User: The target is a DUF59 domain-containing protein from a Candidatus Woesearchaeota archaeon: MISKKELIEIFEDVIDPEINIDIWTMGLIYDYKIEKDRVWIKMTFTTPTCPFGPELIEEIKSKVLNKGLEFCDIDITFEPPWKPSEDLKEMLGIVD

The starting binder is a nanobody: QVQLQESGGGLVQAGGSLRLSCAASRSNIITLLWNWYRQPPGMQRELVATINVLDSANYADSVKGRFTISRDRARNTVYLQMNSLKPEDTGVYYCNALIYEYGENLLENYWGQGTQVTVSS

Where do they meet?

Advisor: The nanobody's three binding loops, CDR1 to CDR3, cover target loops around Ile19, Thr46 and Trp82, and a helix carrying Leu92. Numbering is sequential along each chain, with no antibody scheme. All structures and effects on binding are computed, not measured.

User: What happens with the binder changes Ile30 to Thr and Tyr100 to Asn?

Advisor: Ile30 in CDR1 rests on target Pro84 and Ile94, and Tyr100 in CDR3 on target Trp82, Lys83 and Pro84. The predicted effect is strongly negative. No reliable pose emerges; smaller, polar side chains probably cover this patch poorly.

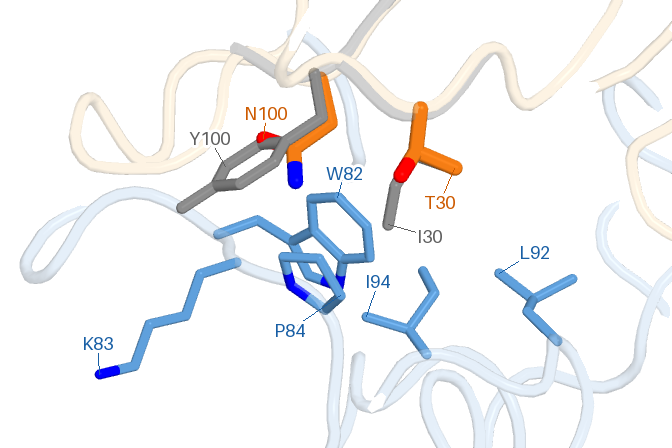
Ile30 to Thr and Tyr100 to Asn are laid onto the earlier pose, with old side chains gray, new ones orange, and target residues, including Pro84, blue. Here and below, any dashes link polar atoms that lie close in one sampled model; the description keeps to bonds found in a majority of the models.

User: Tyr102 to Glu with Leu107 to Ala?

Advisor: In CDR3, Tyr102 grazes target Lys89 and Ile94, while Leu107 lies against target Thr46 and Trp82. Predicted affinity falls. The pose is uncertain, but alanine may be too small to replace leucine's packing.

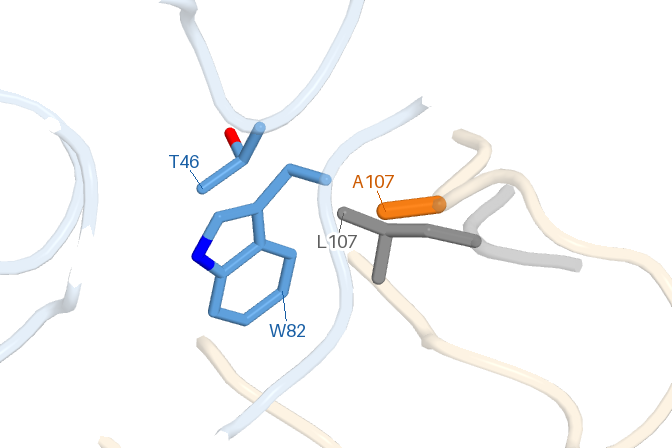
Leu107 to Ala is shown beside target Thr46 and Trp82.

User: What about Leu106 to Pro?

Advisor: This CDR3 leucine has no lasting target contact. Predicted affinity is about level, and the baseline stays. Proline makes no steady contact either, which may be why.

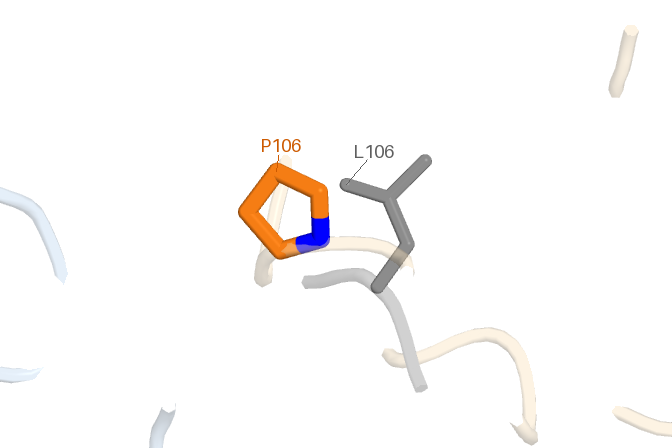
Leu106 to Pro is shown with no target residue close enough to draw.

User: And Asn109 to Gly?

Advisor: Asn109 in CDR3 only brushes target Glu18. The predicted effect is neutral, so the change is not kept. Glycine gives up that touch, which apparently contributes little.

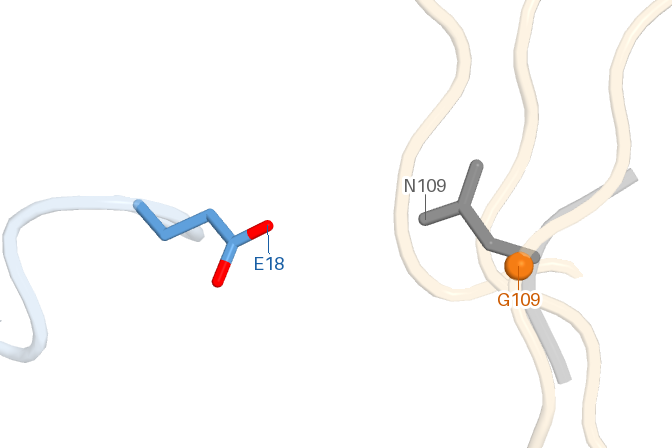
Asn109 to Gly appears near target Glu18.

User: Leu54 to Val with Ser56 to Pro?

Advisor: In CDR2, Leu54 sits against target Ile21 and Met91, and Ser56 skims target Asn20. The modelled interface deteriorates sharply, leaving no dependable pose. Valine may lack the reach, or proline may distort the loop.

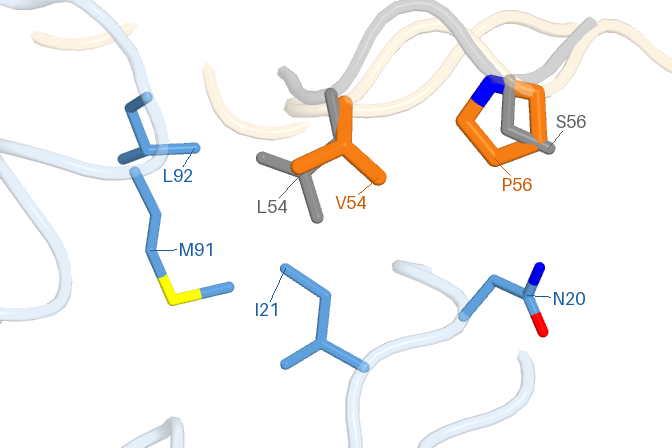
Leu54 to Val and Ser56 to Pro appear with target Asn20, Ile21 and Met91.

User: Ile30 to Thr again, now with Tyr100 to Phe?

Advisor: Both original residues meet the patch around target Pro84. Predicted affinity falls steeply, and the binder cannot be placed reliably. Keeping the ring is not enough here, though either the missing tyrosine hydroxyl or the polar threonine could be responsible.

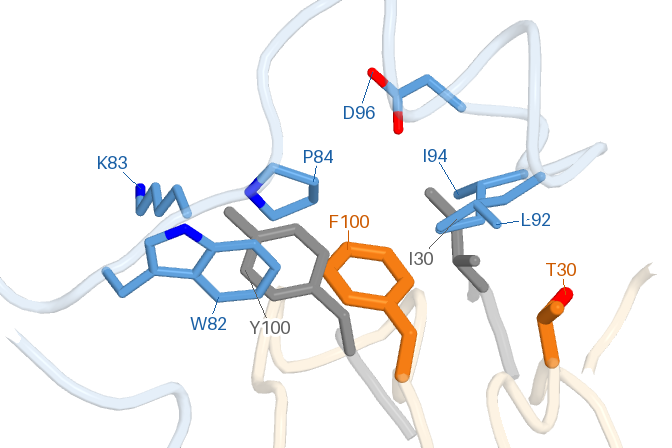
Ile30 to Thr and Tyr100 to Phe appear with target Trp82, Pro84 and Ile94.

User: And Tyr100 to Asn alone?

Advisor: This removes the ring lying along target Trp82, Lys83 and Pro84. The predicted effect is strongly negative, with no trustworthy pose. The round isolates position 100 and suggests that a short amide cannot replace tyrosine's broad surface.

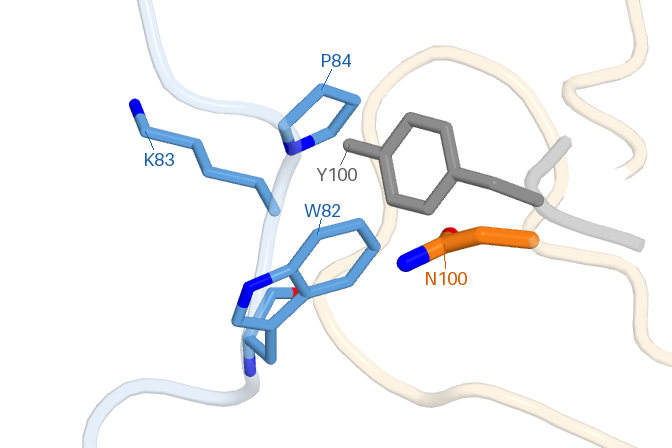
Tyr100 to Asn is laid onto the earlier pose beside target Trp82, Lys83 and Pro84.

User: Leu98 to Tyr with Leu107 to Pro?

Advisor: In CDR3, Leu98 touches target Ile19, and Leu107 target Thr46 and Trp82. Predicted affinity rises, making this the baseline. Tyr98 still meets target Ile19 and adds packing and hydrogen bonds with target Glu18 and Thr46, while Pro107 keeps leucine's partners.

Elsewhere, binder Leu33 moves from target Glu18 to Ile19 and Asn20, binder Asn52 loses its hydrogen bond to target Ile19, and binder Tyr100 leaves target Trp82. Tyrosine's ring and hydroxyl plausibly suit the mixed greasy and polar surface, and proline may stiffen the loop, but their shares cannot be separated.

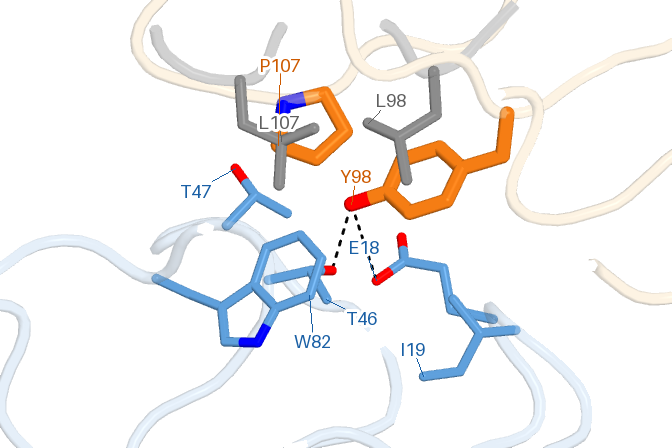
Leu98 to Tyr and Leu107 to Pro appear with target Glu18, Ile19, Thr46 and Trp82.

User: From there, Tyr98 to Thr with Tyr100 to Trp?

Advisor: Tyr98 bridges target Glu18, Ile19 and Thr46, and Tyr100 now rests on target Pro84. The modelled interface deteriorates badly, with no clear placement. Threonine is probably too short to form that bridge, and tryptophan may be too bulky.

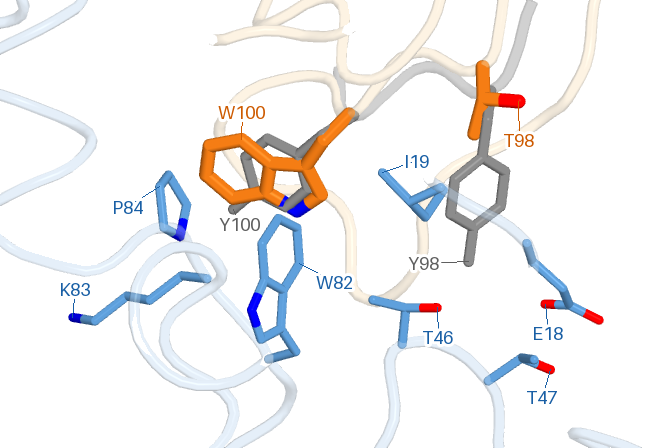
Tyr98 to Thr and Tyr100 to Trp appear with target Glu18, Thr46 and Pro84.

User: What does Asn105 to Phe do?

Advisor: Asn105 in CDR3 lightly touches target Pro81 and Trp82. Predicted affinity falls a long way. No reliable pose results, and such faint original contacts do not explain the loss.

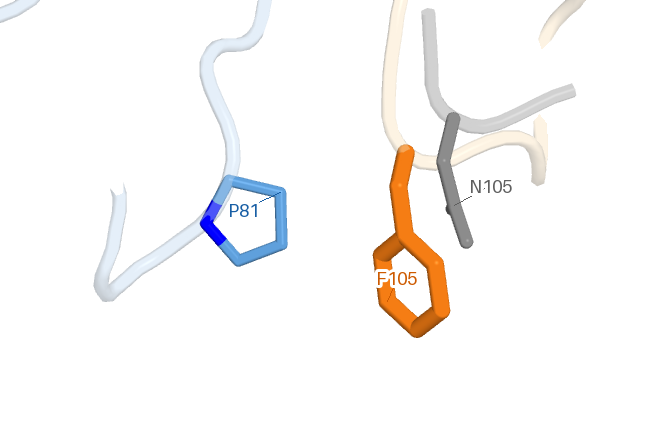
Asn105 to Phe is shown near target Pro81.

User: Val53 to Phe with Tyr100 to Phe?

Advisor: Val53 in CDR2 nestles among target Ile21, Met26 and Leu92, while Tyr100 meets target Pro84. The predicted effect is heavily negative, and the pose is unresolved. A ring at 53 may crowd that hydrophobic patch, though losing the hydroxyl at 100 could also matter.

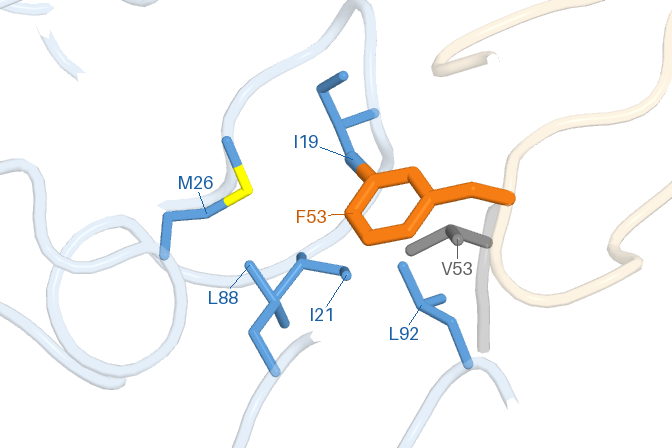
Val53 to Phe is shown among target Ile21, Met26 and Leu92.

User: Asn52 to Gln with Tyr100 to Leu?

Advisor: Asn52 in CDR2 now hydrogen-bonds to the backbone of target Asn20 and lies against target Asn20 and Ile21. Tyr100 covers target Pro84. Predicted affinity falls sharply, without a credible pose. Glutamine may overshoot the backbone, and leucine lacks a flat face to lay on proline.

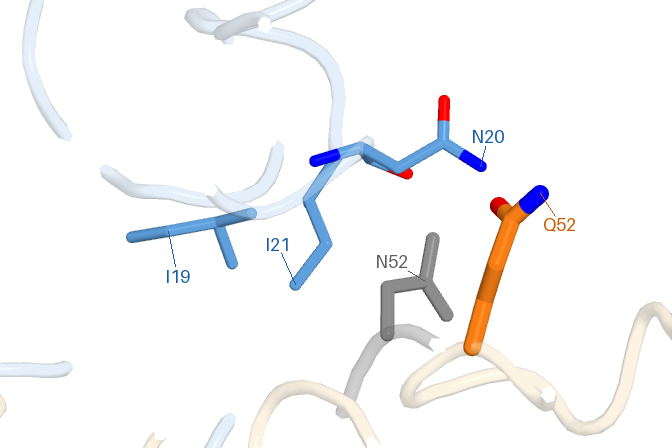
Asn52 to Gln appears beside target Ile19, Asn20 and Ile21.

User: And Asn52 to Thr by itself?

Advisor: This replaces the amide bonded to the backbone of target Asn20. The modelled interface deteriorates severely, and no placement is convincing. Threonine is polar too, so asparagine's particular reach and geometry seem to matter.

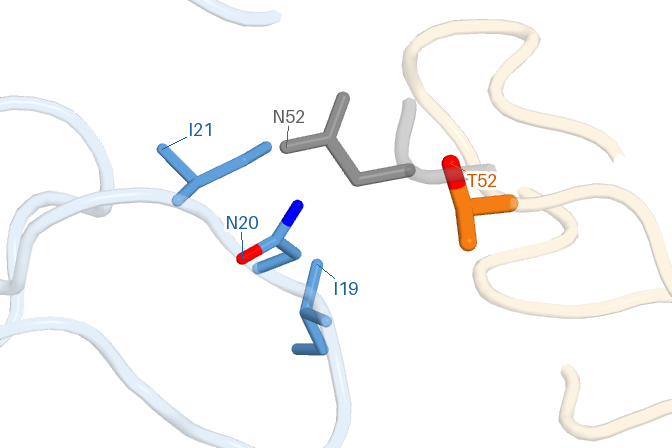
Asn52 to Thr appears beside target Ile19, Asn20 and Ile21.

User: What about Leu106 to Pro on this baseline?

Advisor: Leu106 now touches target Pro48. The predicted effect is positive, and the change is carried forward. Pro106 lies against both target Thr47 and Pro48. The earlier changes at 98 and 107 probably reposition the loop, giving a previously neutral substitution a surface to meet.

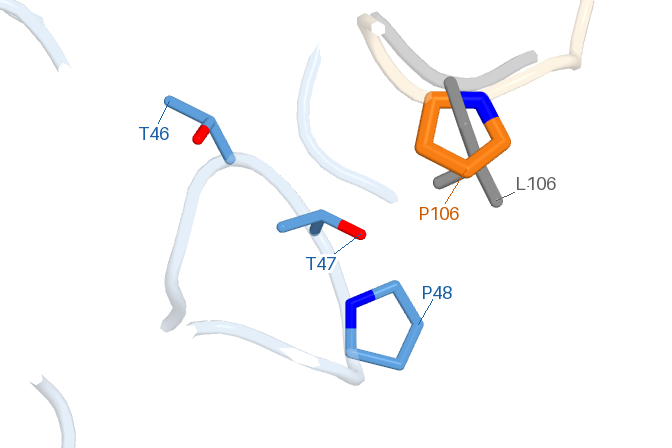
Leu106 to Pro is shown with target Thr46, Thr47 and Pro48.

User: Asn105 to Phe with Asn109 to His?

Advisor: Neither asparagine holds a steady target contact in this baseline. Predicted affinity falls. Phe105 reaches target Pro48, Phe78, Pro81 and Trp82, and His109 hydrogen-bonds to target Glu18. However, binder Tyr98 loses its own bond to that glutamate, and binder Leu33 and Val53 lose target Asn20 and Met26, respectively. The new contacts may be displacing more valuable ones.

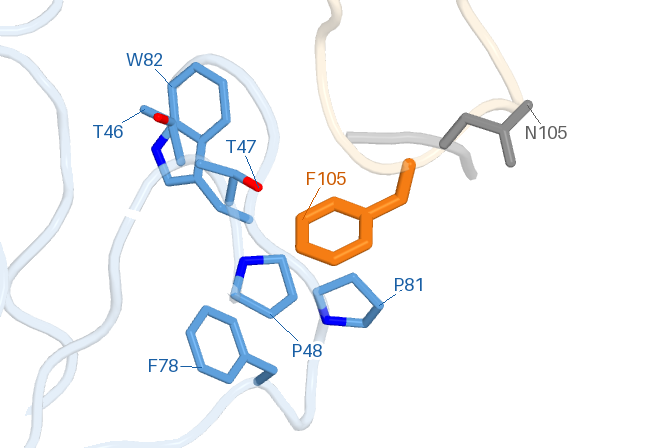
Asn105 to Phe is shown with target Pro48, Phe78, Pro81 and Trp82.

User: Asn52 to Tyr with Pro107 to Tyr?

Advisor: Asn52 holds the backbone of target Asn20, and Pro107 sits on target Thr46. The predicted effect is strongly negative. With no dependable pose, crowding by the rings and loss of the backbone bond are only possible explanations.

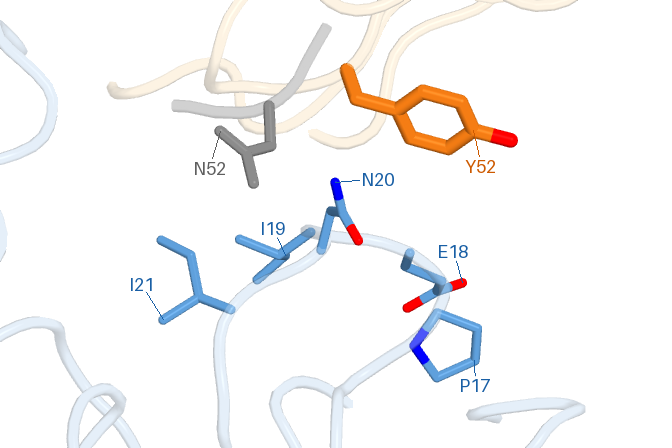
Asn52 to Tyr appears along target Pro17 to Ile21.

User: Val53 to Leu with Tyr102 to Glu?

Advisor: Val53 contacts target Ile21, Met26 and Leu92, and Tyr102 leans on target Lys89. The modelled interface improves, and both changes join the baseline. Leu53 keeps target Met26 and Leu92, while Glu102 forms a salt bridge with target Lys89. Binder Ile30 also gains that lysine, and binder Tyr100 gains target Lys83.

Charge pairing is a plausible reason, although leucine may contribute. Glu102 also appears in the earlier unfavorable pair with Ala107, hinting that the alanine or the different baseline accounts for that loss.

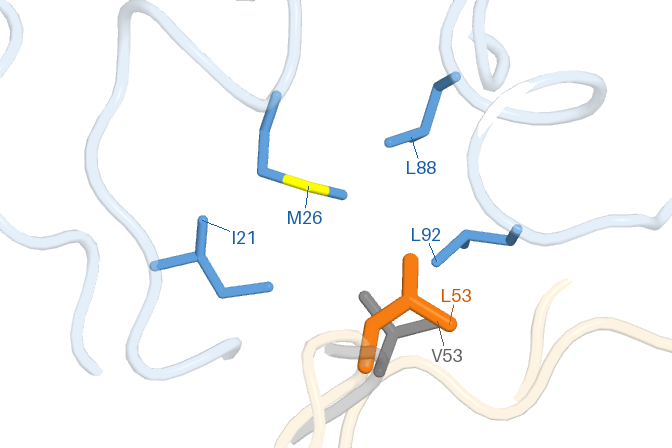
Val53 to Leu is shown among target Ile21, Met26, Leu88 and Leu92.

User: What does Asn52 to Leu do?

Advisor: Asn52 bonds to the backbone of target Asn20 and touches target Ile21. Predicted affinity falls steeply. Leu52 rests against target Asn20 without the hydrogen bond, and neighbors shift: binder Leu53 loses target Met26, and binder Tyr98 stops packing against target Glu18. Since leucine is similar in size to asparagine, the missing amide is the likely cause.

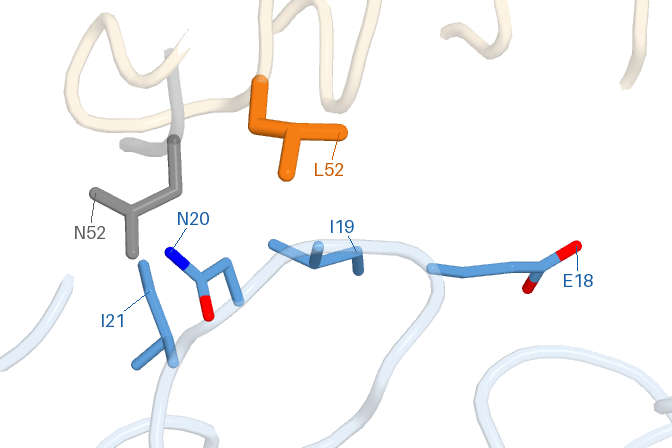
Asn52 to Leu appears along target Glu18 to Ile21.

User: Leu33 to Trp with Asn52 to Met?

Advisor: Leu33 in CDR1 covers target Ile19 and Asn20, next to the backbone bond made by binder Asn52. The modelled interface deteriorates greatly, leaving the pose uncertain. Methionine cannot reproduce the amide's bonding, and tryptophan may crowd the loop.

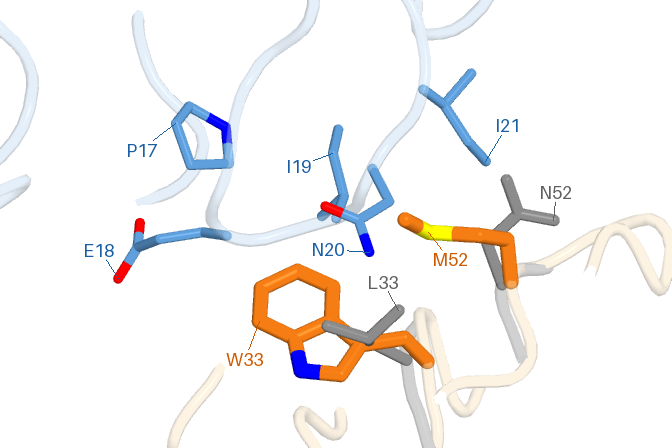
Leu33 to Trp and Asn52 to Met are laid onto the earlier pose beside target Pro17 to Ile21.

User: Which design comes out best overall?

Advisor: The one carrying Val53 to Leu, Leu98 to Tyr, Tyr102 to Glu, Leu106 to Pro and Leu107 to Pro: QVQLQESGGGLVQAGGSLRLSCAASRSNIITLLWNWYRQPPGMQRELVATINLLDSANYADSVKGRFTISRDRARNTVYLQMNSLKPEDTGVYYCNAYIYEEGENPPENYWGQGTQVTVSS

Its predicted affinity is far above that of the start, and its interface is modelled with confidence.

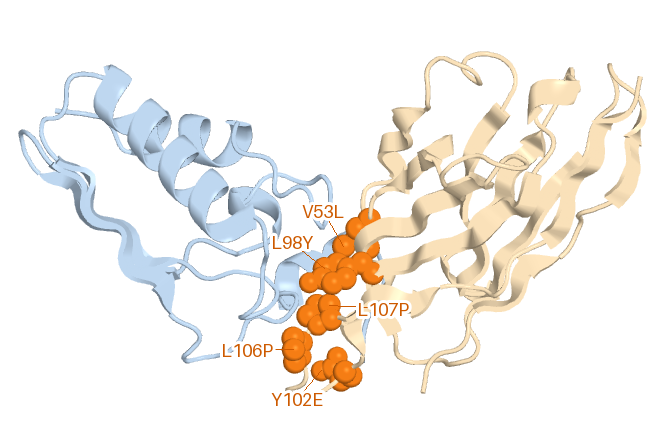
The final complex shows the target in pale blue and the binder in pale orange, with side chains that differ from the start as orange spheres.

User: So what does this target want from a binder?

Advisor: The predictions favor hydrophobic packing around a few precise polar contacts. On the binder, the polar set is Asn52 for the backbone of target Asn20, Tyr98 for target Glu18 and Thr46, and Glu102 for target Lys89. The evidence is clearest for Asn52, since the other two arrive in pairs of changes.

For packing, they favor aliphatic binder residues at 32, 33, 53 and 54 over target Ile19, Ile21, Met26 and Leu92, with binder Ile30 and Tyr100 around target Pro84. Binder prolines at 106 and 107 suit the target loop from Thr46 to Pro48, at least with binder Tyr98 present.

They disfavor replacing binder Asn52 or Tyr100, or placing phenylalanine at 105. Paired changes also warn, less conclusively, against large rings at 33, 53 and 107, and smaller side chains at 30, 54 and 98. Extra contacts appear to be a poor trade when they disturb the established ones.